A binder for this SCP2 domain-containing protein, from an unclassified Gemmatimonadota bacterium, faces a mixed chemical problem. The site is mostly helical, with methionine, proline and branched hydrocarbon side chains lying beside arginine, lysine and glutamate. Covering the greasy atoms releases ordered water, but burying a neighboring charge without a partner costs energy. Nothing here is measured: every structure and every effect on binding is a computed prediction.

Target sequence: MTAALHAFPSAEWVAAYEAAINSSEDYRSASTDWTHGSVALVMPAQPGIGVPEDVGIWLDLERGVCRAAKLVARQDAQQAAFVLTAEYRYWKQIIKKELGPIAGIMQRKVALQGSLPIVVRFIKSAEALVDAATRVPTRFLDEGAGA

Starting minibinder: QNIISASDFSKEELREFLDRAEKEHNKTLMIALMIIADGGENPEFFKLFESDDLSEEELEALRKKAVAAMEKLLA

In silico complex, binder last:
């Protein structure tokens, strides 16, 4: 049975992402010591592909559990302890496993607001969060709904 | 905003990263530590992120390089 595709970055995509994080043993085991606060993934507006306003995905992370994941306005996302901002094309590359999250930060494709030393300490957690995203059945807005 | 380098970290943080590199076999961590120790001066290190999965031997070789770079930095 084929799973339904969720439009990235829709609310249903975010709900599926929360479930994928919480079913990930790799994330849980890498993140048992995570007490450094929430993480927001931010995408600036790009109306030409169907993102009319800036979008945030806010993750309430604590000791290997995602307690909530919410689609939020950028203003709310900026309150997170860690804010990772990248254009749609880079988030798409990350979800397709074409760009790693740490590589994205180090290549300046992903802008980080927050403690870089903590991010480096939790590289395995960052990799597991991305791996969880790659498991969400995803429809990319720039690829259309199909013919 | 700046290229990640050793100056972004305390000596205690760098020591902790070295200790982890001696215990873990994570390609991304090893590449990150080499870039940190090098101050982002070697573009070939950034290309390593694009490589396919490494064999156990290749990963061990990369780990040894990262450990050596961090040891030199901390000497």
């Amino acid at each position: 049975m084929t799973a339904a595709l969720h439009a990235f970055p829709s609310a249903e995509w975010v709900a599926a992402y929360e479930a994928a994080i919480n079913s990930s043993e790799d994330y849980r085991s890498a993140s048992t010591d995570w007490t450094h606060g929430s993480v927001a993934l931010v995408m600036p507006a790009q109306p030409g592909i169907g993102v009319p306003e800036d979008v945030g995905i806010w993750l309430d992370l604590e000791r290997g559990v995602c307690r909530a994941a919410k689609l939020v306005a950028r203003q709310d996302a900026q309150q997170a302890a860690f804010v990772l901002t990248a254009e749609y094309r880079y988030w798409k590359q990350i979800i397709k496993k074409e760009l790693g999250p740490i590589a994205g930060i180090m290549q300046r494709k992903v802008a980080l607001q927050g403690s870089l030393p903590i991010v480096v300490r939790f590289i395995k957690s960052a990799e597991a969060l991305v791996d969880a995203a790659t498991r969400v059945p995803t429809r990319f807005l720039d690829e259309g709904a199909g013919a | 905003q700046n290229i990640i380098s050793a100056s972004d970290f305390s000596k205690e943080e760098l020591r902790e990263f070295l200790d982890r590199a001696e215990k873990e076999h994570n390609k991304t961590l090893m590449i990150a530590l080499m870039i940190i120790a090098d101050g982002g001066e070697n573009p070939e290190f950034f290309k390593l992120f694009e490589s396919d999965d490494l064999s156990e031997e290749e990963l061990e070789a990369l780990r040894k390089k990262a450990v050596a770079a961090m040891e030199k930095l901390l000497a």

The binder has 75 residues, so any residue numbered above 100 belongs to the target. Each mutant is made from, and compared with, the incumbent, the best design so far.

## Mutant 1: N2→Y + F9→L

With N2→Y + F9→L, the binder may well bind less avidly, according to the prediction. Loop residue N2 only grazes target R108, whereas F9 lies against the hydrophobic L116, P117 and V120. Leucine may cover that patch less well, but the mutant has no reliable pose and either change could be responsible. The starting design stays.

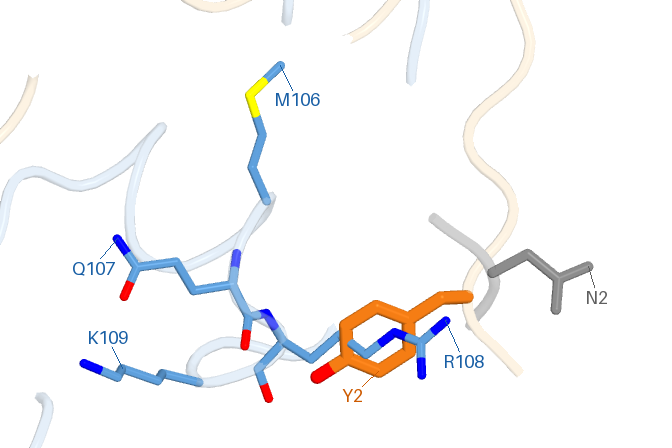
N2→Y overlaid on the earlier pose, with the old side chain gray, the new one orange, and target M106, Q107, R108 and K109 blue. The close-ups each come from a single predicted structure, whose polar contacts are dashed; the text follows the consensus of the predictions, so the two can differ.

## Mutant 2: F9→W

The predicted binding verdict for F9→W: worsened. Tryptophan keeps an aromatic face to offer target L116, P117 and V120, yet the complex becomes uncertain. This suggests that the patch asks for a particular shape as well as hydrophobicity.

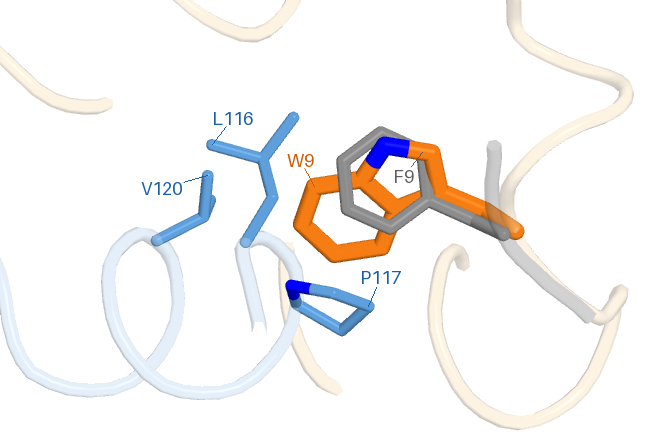
F9→W overlaid on the earlier pose, beside target L116, P117 and V120.

## Mutant 3: T28→R

The T28→R mutant's computed affinity decreases sharply. In helix 2, T28 meets both kinds of chemistry, touching target I102 and I123 while hydrogen-bonding to E127. Arginine could in principle pair with that glutamate, but no dependable pose emerges. It is probably too long for a space that suits threonine.

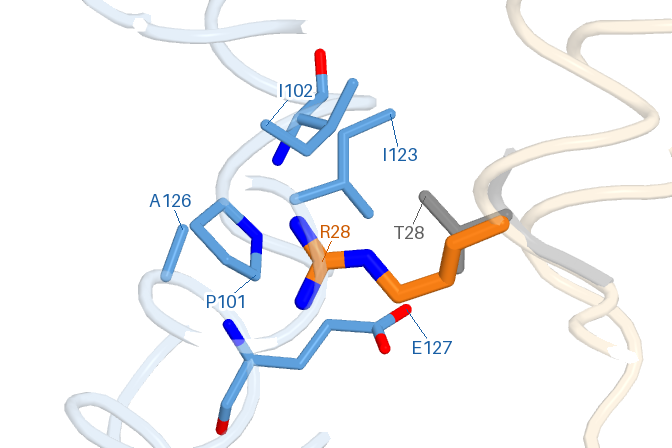
T28→R overlaid on the earlier pose, near target I102, I123 and E127.

## Mutant 4: A32→W

The thing to know about A32→W is that it weakens the modelled interaction. A32, in helix 2, reaches target M106 with just a methyl group, implying a close approach. An indole ring may not fit there, though the mutant's placement is too uncertain to tell.

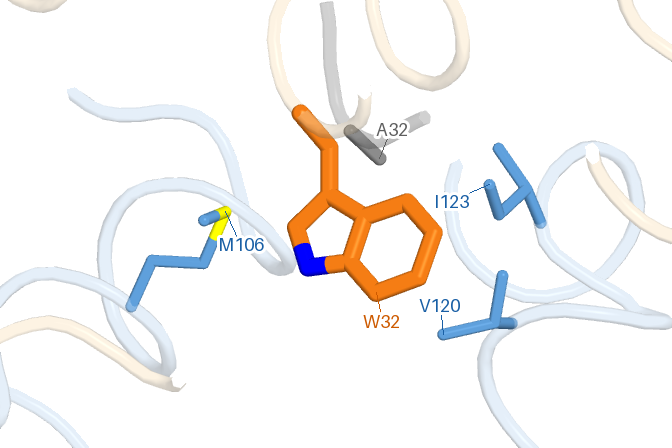
A32→W with target M106, V120 and I123.

## Mutant 5: L29→F

It seems that L29→F, placed in the incumbent, is favorable to predicted binding. Leucine at this helix 2 position touches target I123; phenylalanine keeps that contact and extends to V120. The broader ring plausibly covers more hydrophobic surface. Binder D8 also settles against target L116, and this mutant becomes the incumbent.

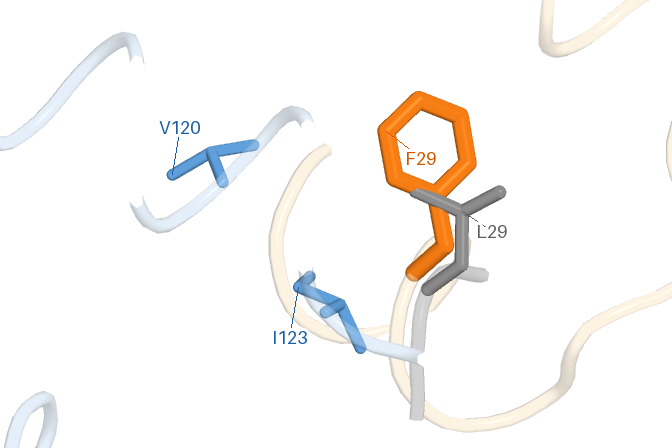
L29→F with target V120 and I123.

## Mutant 6: I3→L + E24→D

With I3→L + E24→D, the binder is expected to bind far less avidly. Both positions lie in loops, where I3 brushes target R108 and E24 forms a salt bridge with K124. Aspartate keeps the charge but may lack the reach. Without a trustworthy pose or separate changes, that remains a guess.

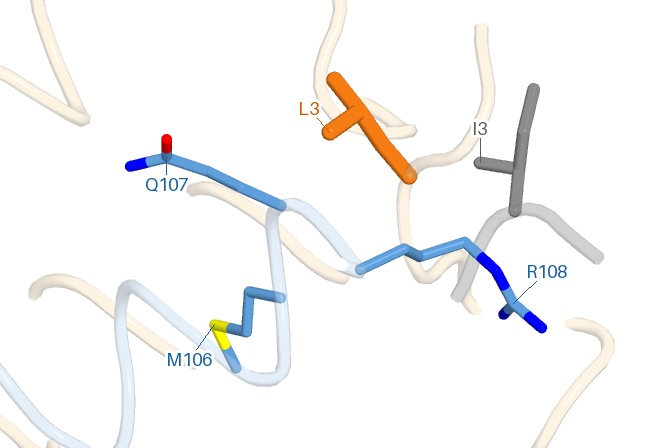
I3→L with target M106, Q107 and R108.

## Mutant 7: N2→R + I36→L

For N2→R + I36→L, the computed verdict is much worse binding. R2 makes a backbone hydrogen bond to target R108, which N2 hardly reaches. In helix 2, L36 meets target M106, whereas I36 has no regular partner. These added contacts do not explain the loss.

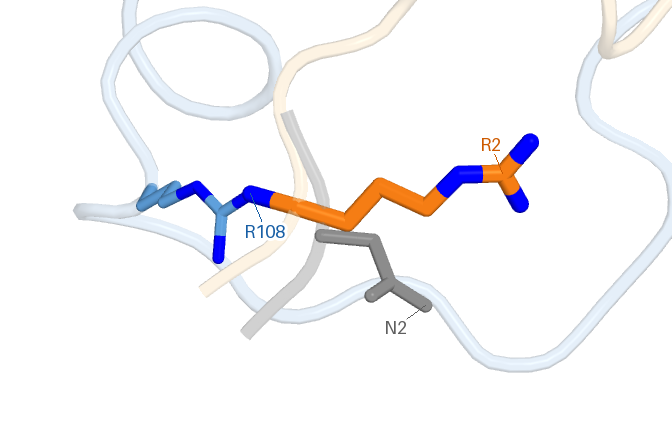
N2→R with target R108.

## Mutant 8: I4→F

The I4→F mutant's predicted affinity falls steeply. From its loop, I4 nestles against target I105, M106 and L116. Phenylalanine retains M106 and L116 but loses I105, so a flat ring may fit this surface less well than a branched chain.

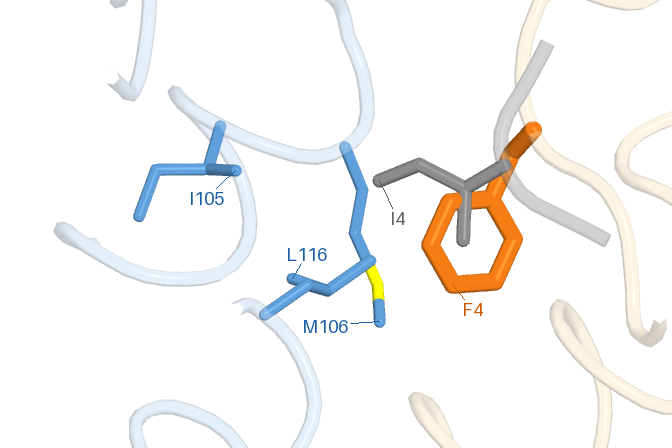
I4→F with target I105, M106 and L116.

## Mutant 9: I3→R + M34→Y

The point about I3→R + M34→Y is that it greatly weakens the predicted interaction, leaving no well-defined pose. Arginine at position 3 could repel nearby target R108. M34, in helix 2, has no lasting target contact, so tyrosine might instead disturb the binder's own packing. The effects cannot be separated.

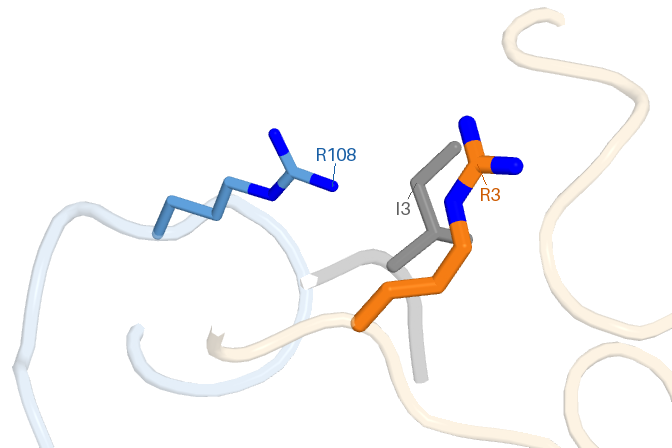
I3→R with target R108.

## Mutant 10: I3→Y + F9→M

In the incumbent, I3→Y + F9→M appears highly unfavorable to modelled binding. Flexible methionine may be a poor substitute for the rigid ring on target L116, P117 and V120. However, the mutant cannot be placed reliably, and tyrosine near target R108 may share the blame.

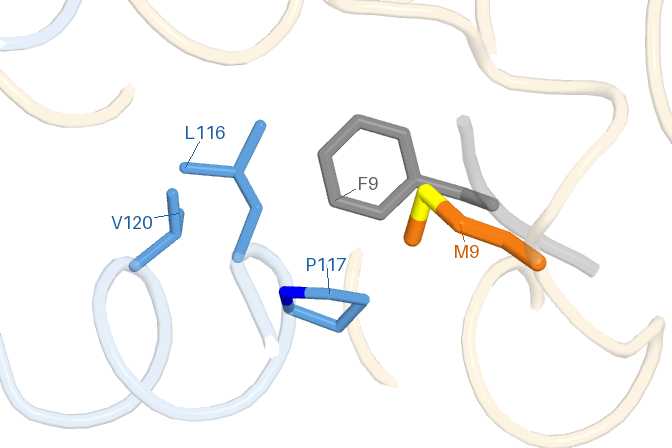
F9→M with target L116, P117 and V120.

## Mutant 11: F17→I

With F17→I, the binder is predicted to hold the target much less tightly. F17 reaches from helix 1 to target V120, which the shorter isoleucine only skims, and binder D8 loses target L116. Being hydrophobic is apparently insufficient if the side chain cannot span the gap.

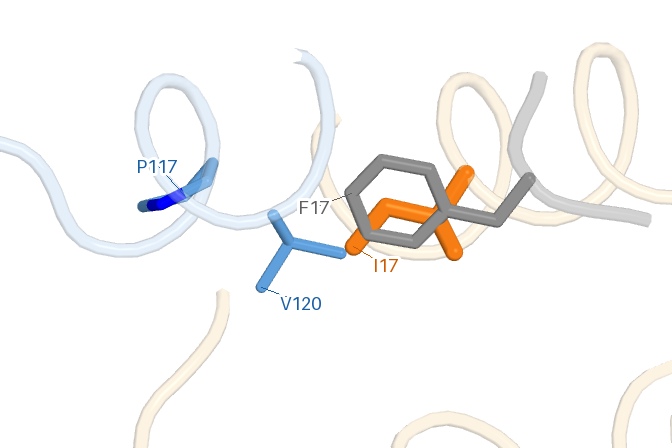
F17→I with target P117 and V120.

## Mutant 12: F29→W

The modelled binding verdict for F29→W: greatly worsened. F29 rests on target V120 and I123, while tryptophan yields no convincing pose. Read alongside leucine, this suggests a size optimum, with phenylalanine filling a space that leucine underfills and tryptophan overfills.

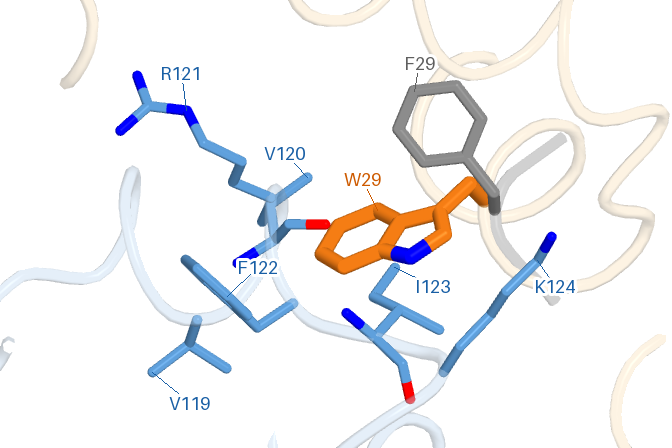
F29→W overlaid on the earlier pose, beside target residues V119 through K124.

## Mutant 13: E24→F

The E24→F mutant's expected affinity decreases. The ring still lies against target K124 but cannot form glutamate's salt bridge. Elsewhere, binder N26 leaves K124, D8 leaves target L116, and E16 loses its salt bridge to target R121. The cost may therefore be spread across the interface.

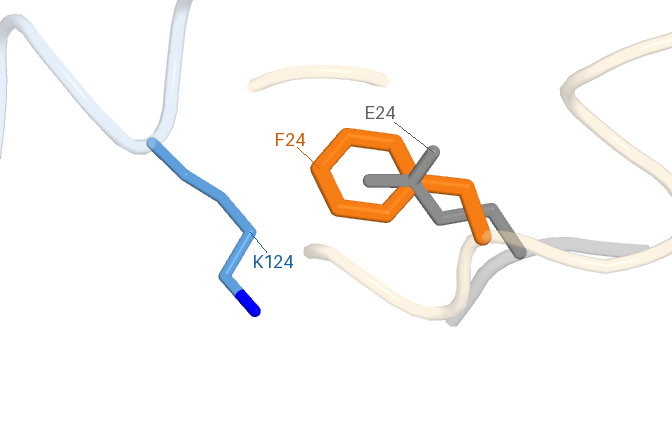
E24→F with target K124.

## Mutant 14: I3→V + F49→A

What matters about I3→V + F49→A is that it weakens the computed interaction. F49, in helix 3, covers target A103 and M106, and alanine gives up that contact. V3 only brushes target M106 and R108. Binder I4 gains a backbone-to-backbone hydrogen bond with M106, and D8 a salt bridge with R108. Losing the ring plausibly outweighs these gains, although its effect is not isolated.

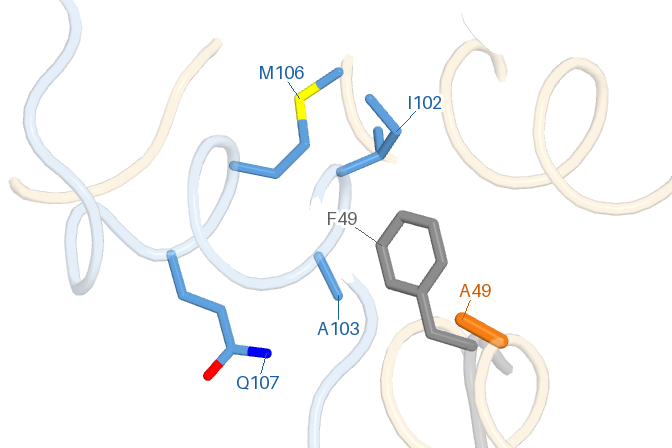
F49→A with target I102, A103, M106 and Q107.

## Mutant 15: F9→Y + T28→I

It seems that F9→Y + T28→I is unfavorable to predicted binding. Y9 hydrogen-bonds to the backbone of target P117 and touches P117 and R121, but leaves L116 and V120. I28, lacking a hydroxyl, keeps target I102 while losing I123 and the hydrogen bond to E127.

Nearby, binder D8 shifts from L116 to P117, F17 meets R121, and E13 leaves P117 to replace E16 as the salt-bridge partner of R121. Either change could account for the decline.

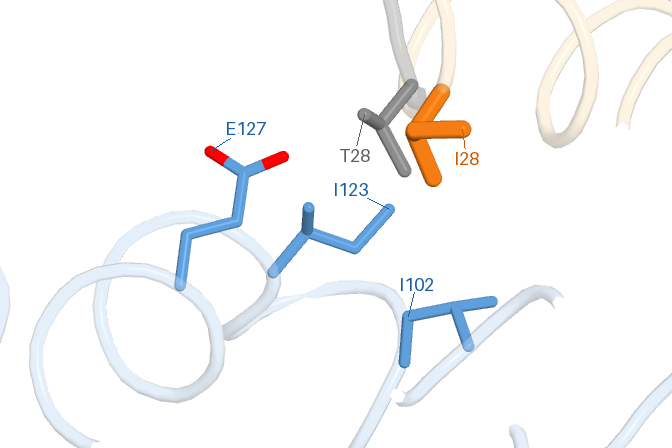
T28→I with target I102, I123 and E127.

## Mutant 16: M70→I

With M70→I, the prediction is that the binder may well bind more avidly. Neither side chain at this helix 4 position stays in contact with the target. Binder D8 and T28 also stop packing against target L116 and E127, respectively, so the contacts offer no explanation; an effect on the binder's fold is possible. The new incumbent carries L29→F + M70→I.

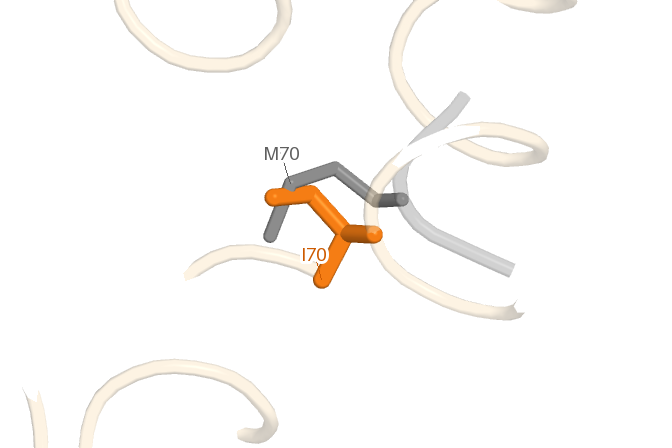
M70→I, with no target residue close enough to draw.

## Mutant 17: E41→K

The computed binding verdict for E41→K: much worse. This loop position has no persistent target contact before or after, and binder T28 regains its packing against target E127, which hardly explains a loss. Reversing the charge might act at a distance on a site bearing arginines and lysine, or unsettle the binder itself.

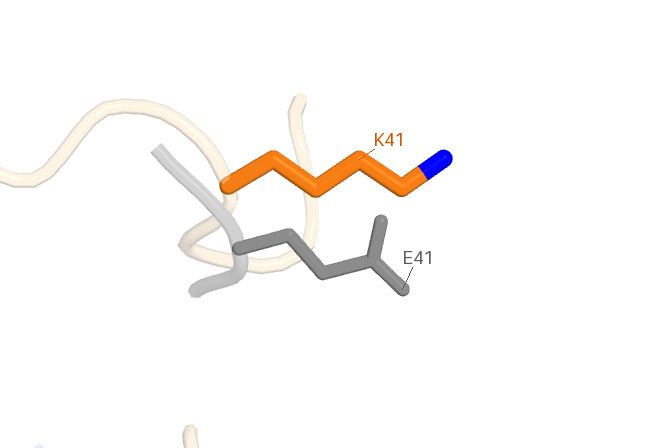
E41→K with the old binder overlaid on the new pose and no target residue close enough to draw.

## Mutant 18: E13→D + R20→M

The E13→D + R20→M mutant's predicted affinity increases. In helix 1, D13 keeps glutamate's contact with target P117. M20 lies against target R121, replacing arginine's hydrogen bond to that residue's backbone. Binder E16 and F17 also close onto R121, and T28 onto target E127, while E24 loses its salt bridge with target K124.

Methionine may relieve repulsion between arginines while covering the hydrocarbon stem of R121, but neither change is tested alone. Both enter the incumbent.

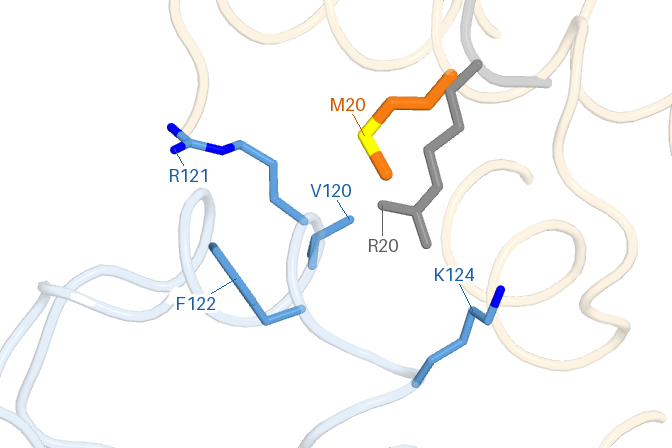
R20→M with target V120, R121, F122 and K124.

## Mutant 19: I4→E

The thing to know about I4→E is that it weakens the modelled interaction. Glutamate still touches target M106, as isoleucine does, but binder N2 loses its packing against target R108. A carboxylate probably pays to shed water beside this nonpolar surface. The incumbent stands.

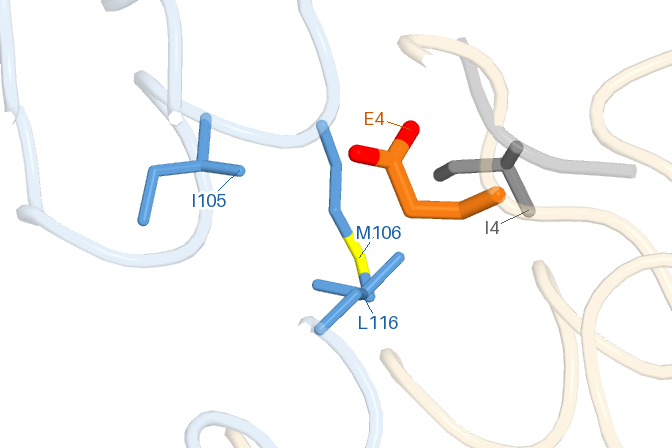
I4→E with target I105, M106 and L116.

## The resulting design

The best design carries E13→D + R20→M + L29→F + M70→I. It is predicted to bind far better than the starting design, and its interface is modelled with confidence.

Final sequence: QNIISASDFSKEDLREFLDMAEKEHNKTFMIALMIIADGGENPEFFKLFESDDLSEEELEALRKKAVAAIEKLLA

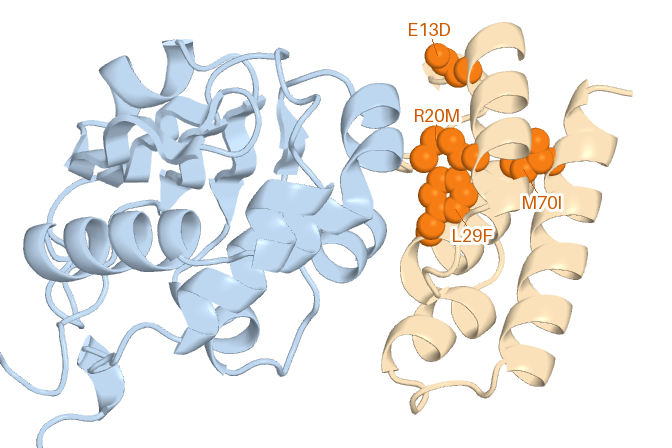
The final complex, with the target pale blue, the binder pale orange, and side chains that differ from the start as orange spheres.

## What this target wants

The predictions favor hydrophobic side chains of carefully matched size. Binder F9, F17 and F29 converge on target V120 and extend over L116, P117 and I123. Around target M106, they favor branched I4 and small A32, accompanied by I35 and F46, which are never varied. F49 covers target I102 and A103, though the case for its ring rests on a paired change.

At the polar edge, the favored design uses compact T28 to combine nonpolar packing with a hydrogen bond to target E127, which binder N26 also hydrogen-bonds. Target R121 receives a salt bridge from E16 and nonpolar cover from F17 and M20, the last favored together with D13. Binder N2 and I3 meet target R108. Glutamate is preferred to phenylalanine at position 24, even though its salt bridge does not persist.

The predictions argue against tryptophan at binder positions 9, 29 and 32, isoleucine at 17, arginine at 28, and phenylalanine or glutamate at 4. They also prefer E41 to lysine and I70 to methionine, although neither steadily touches the target, so a change should never be judged by its contacts alone.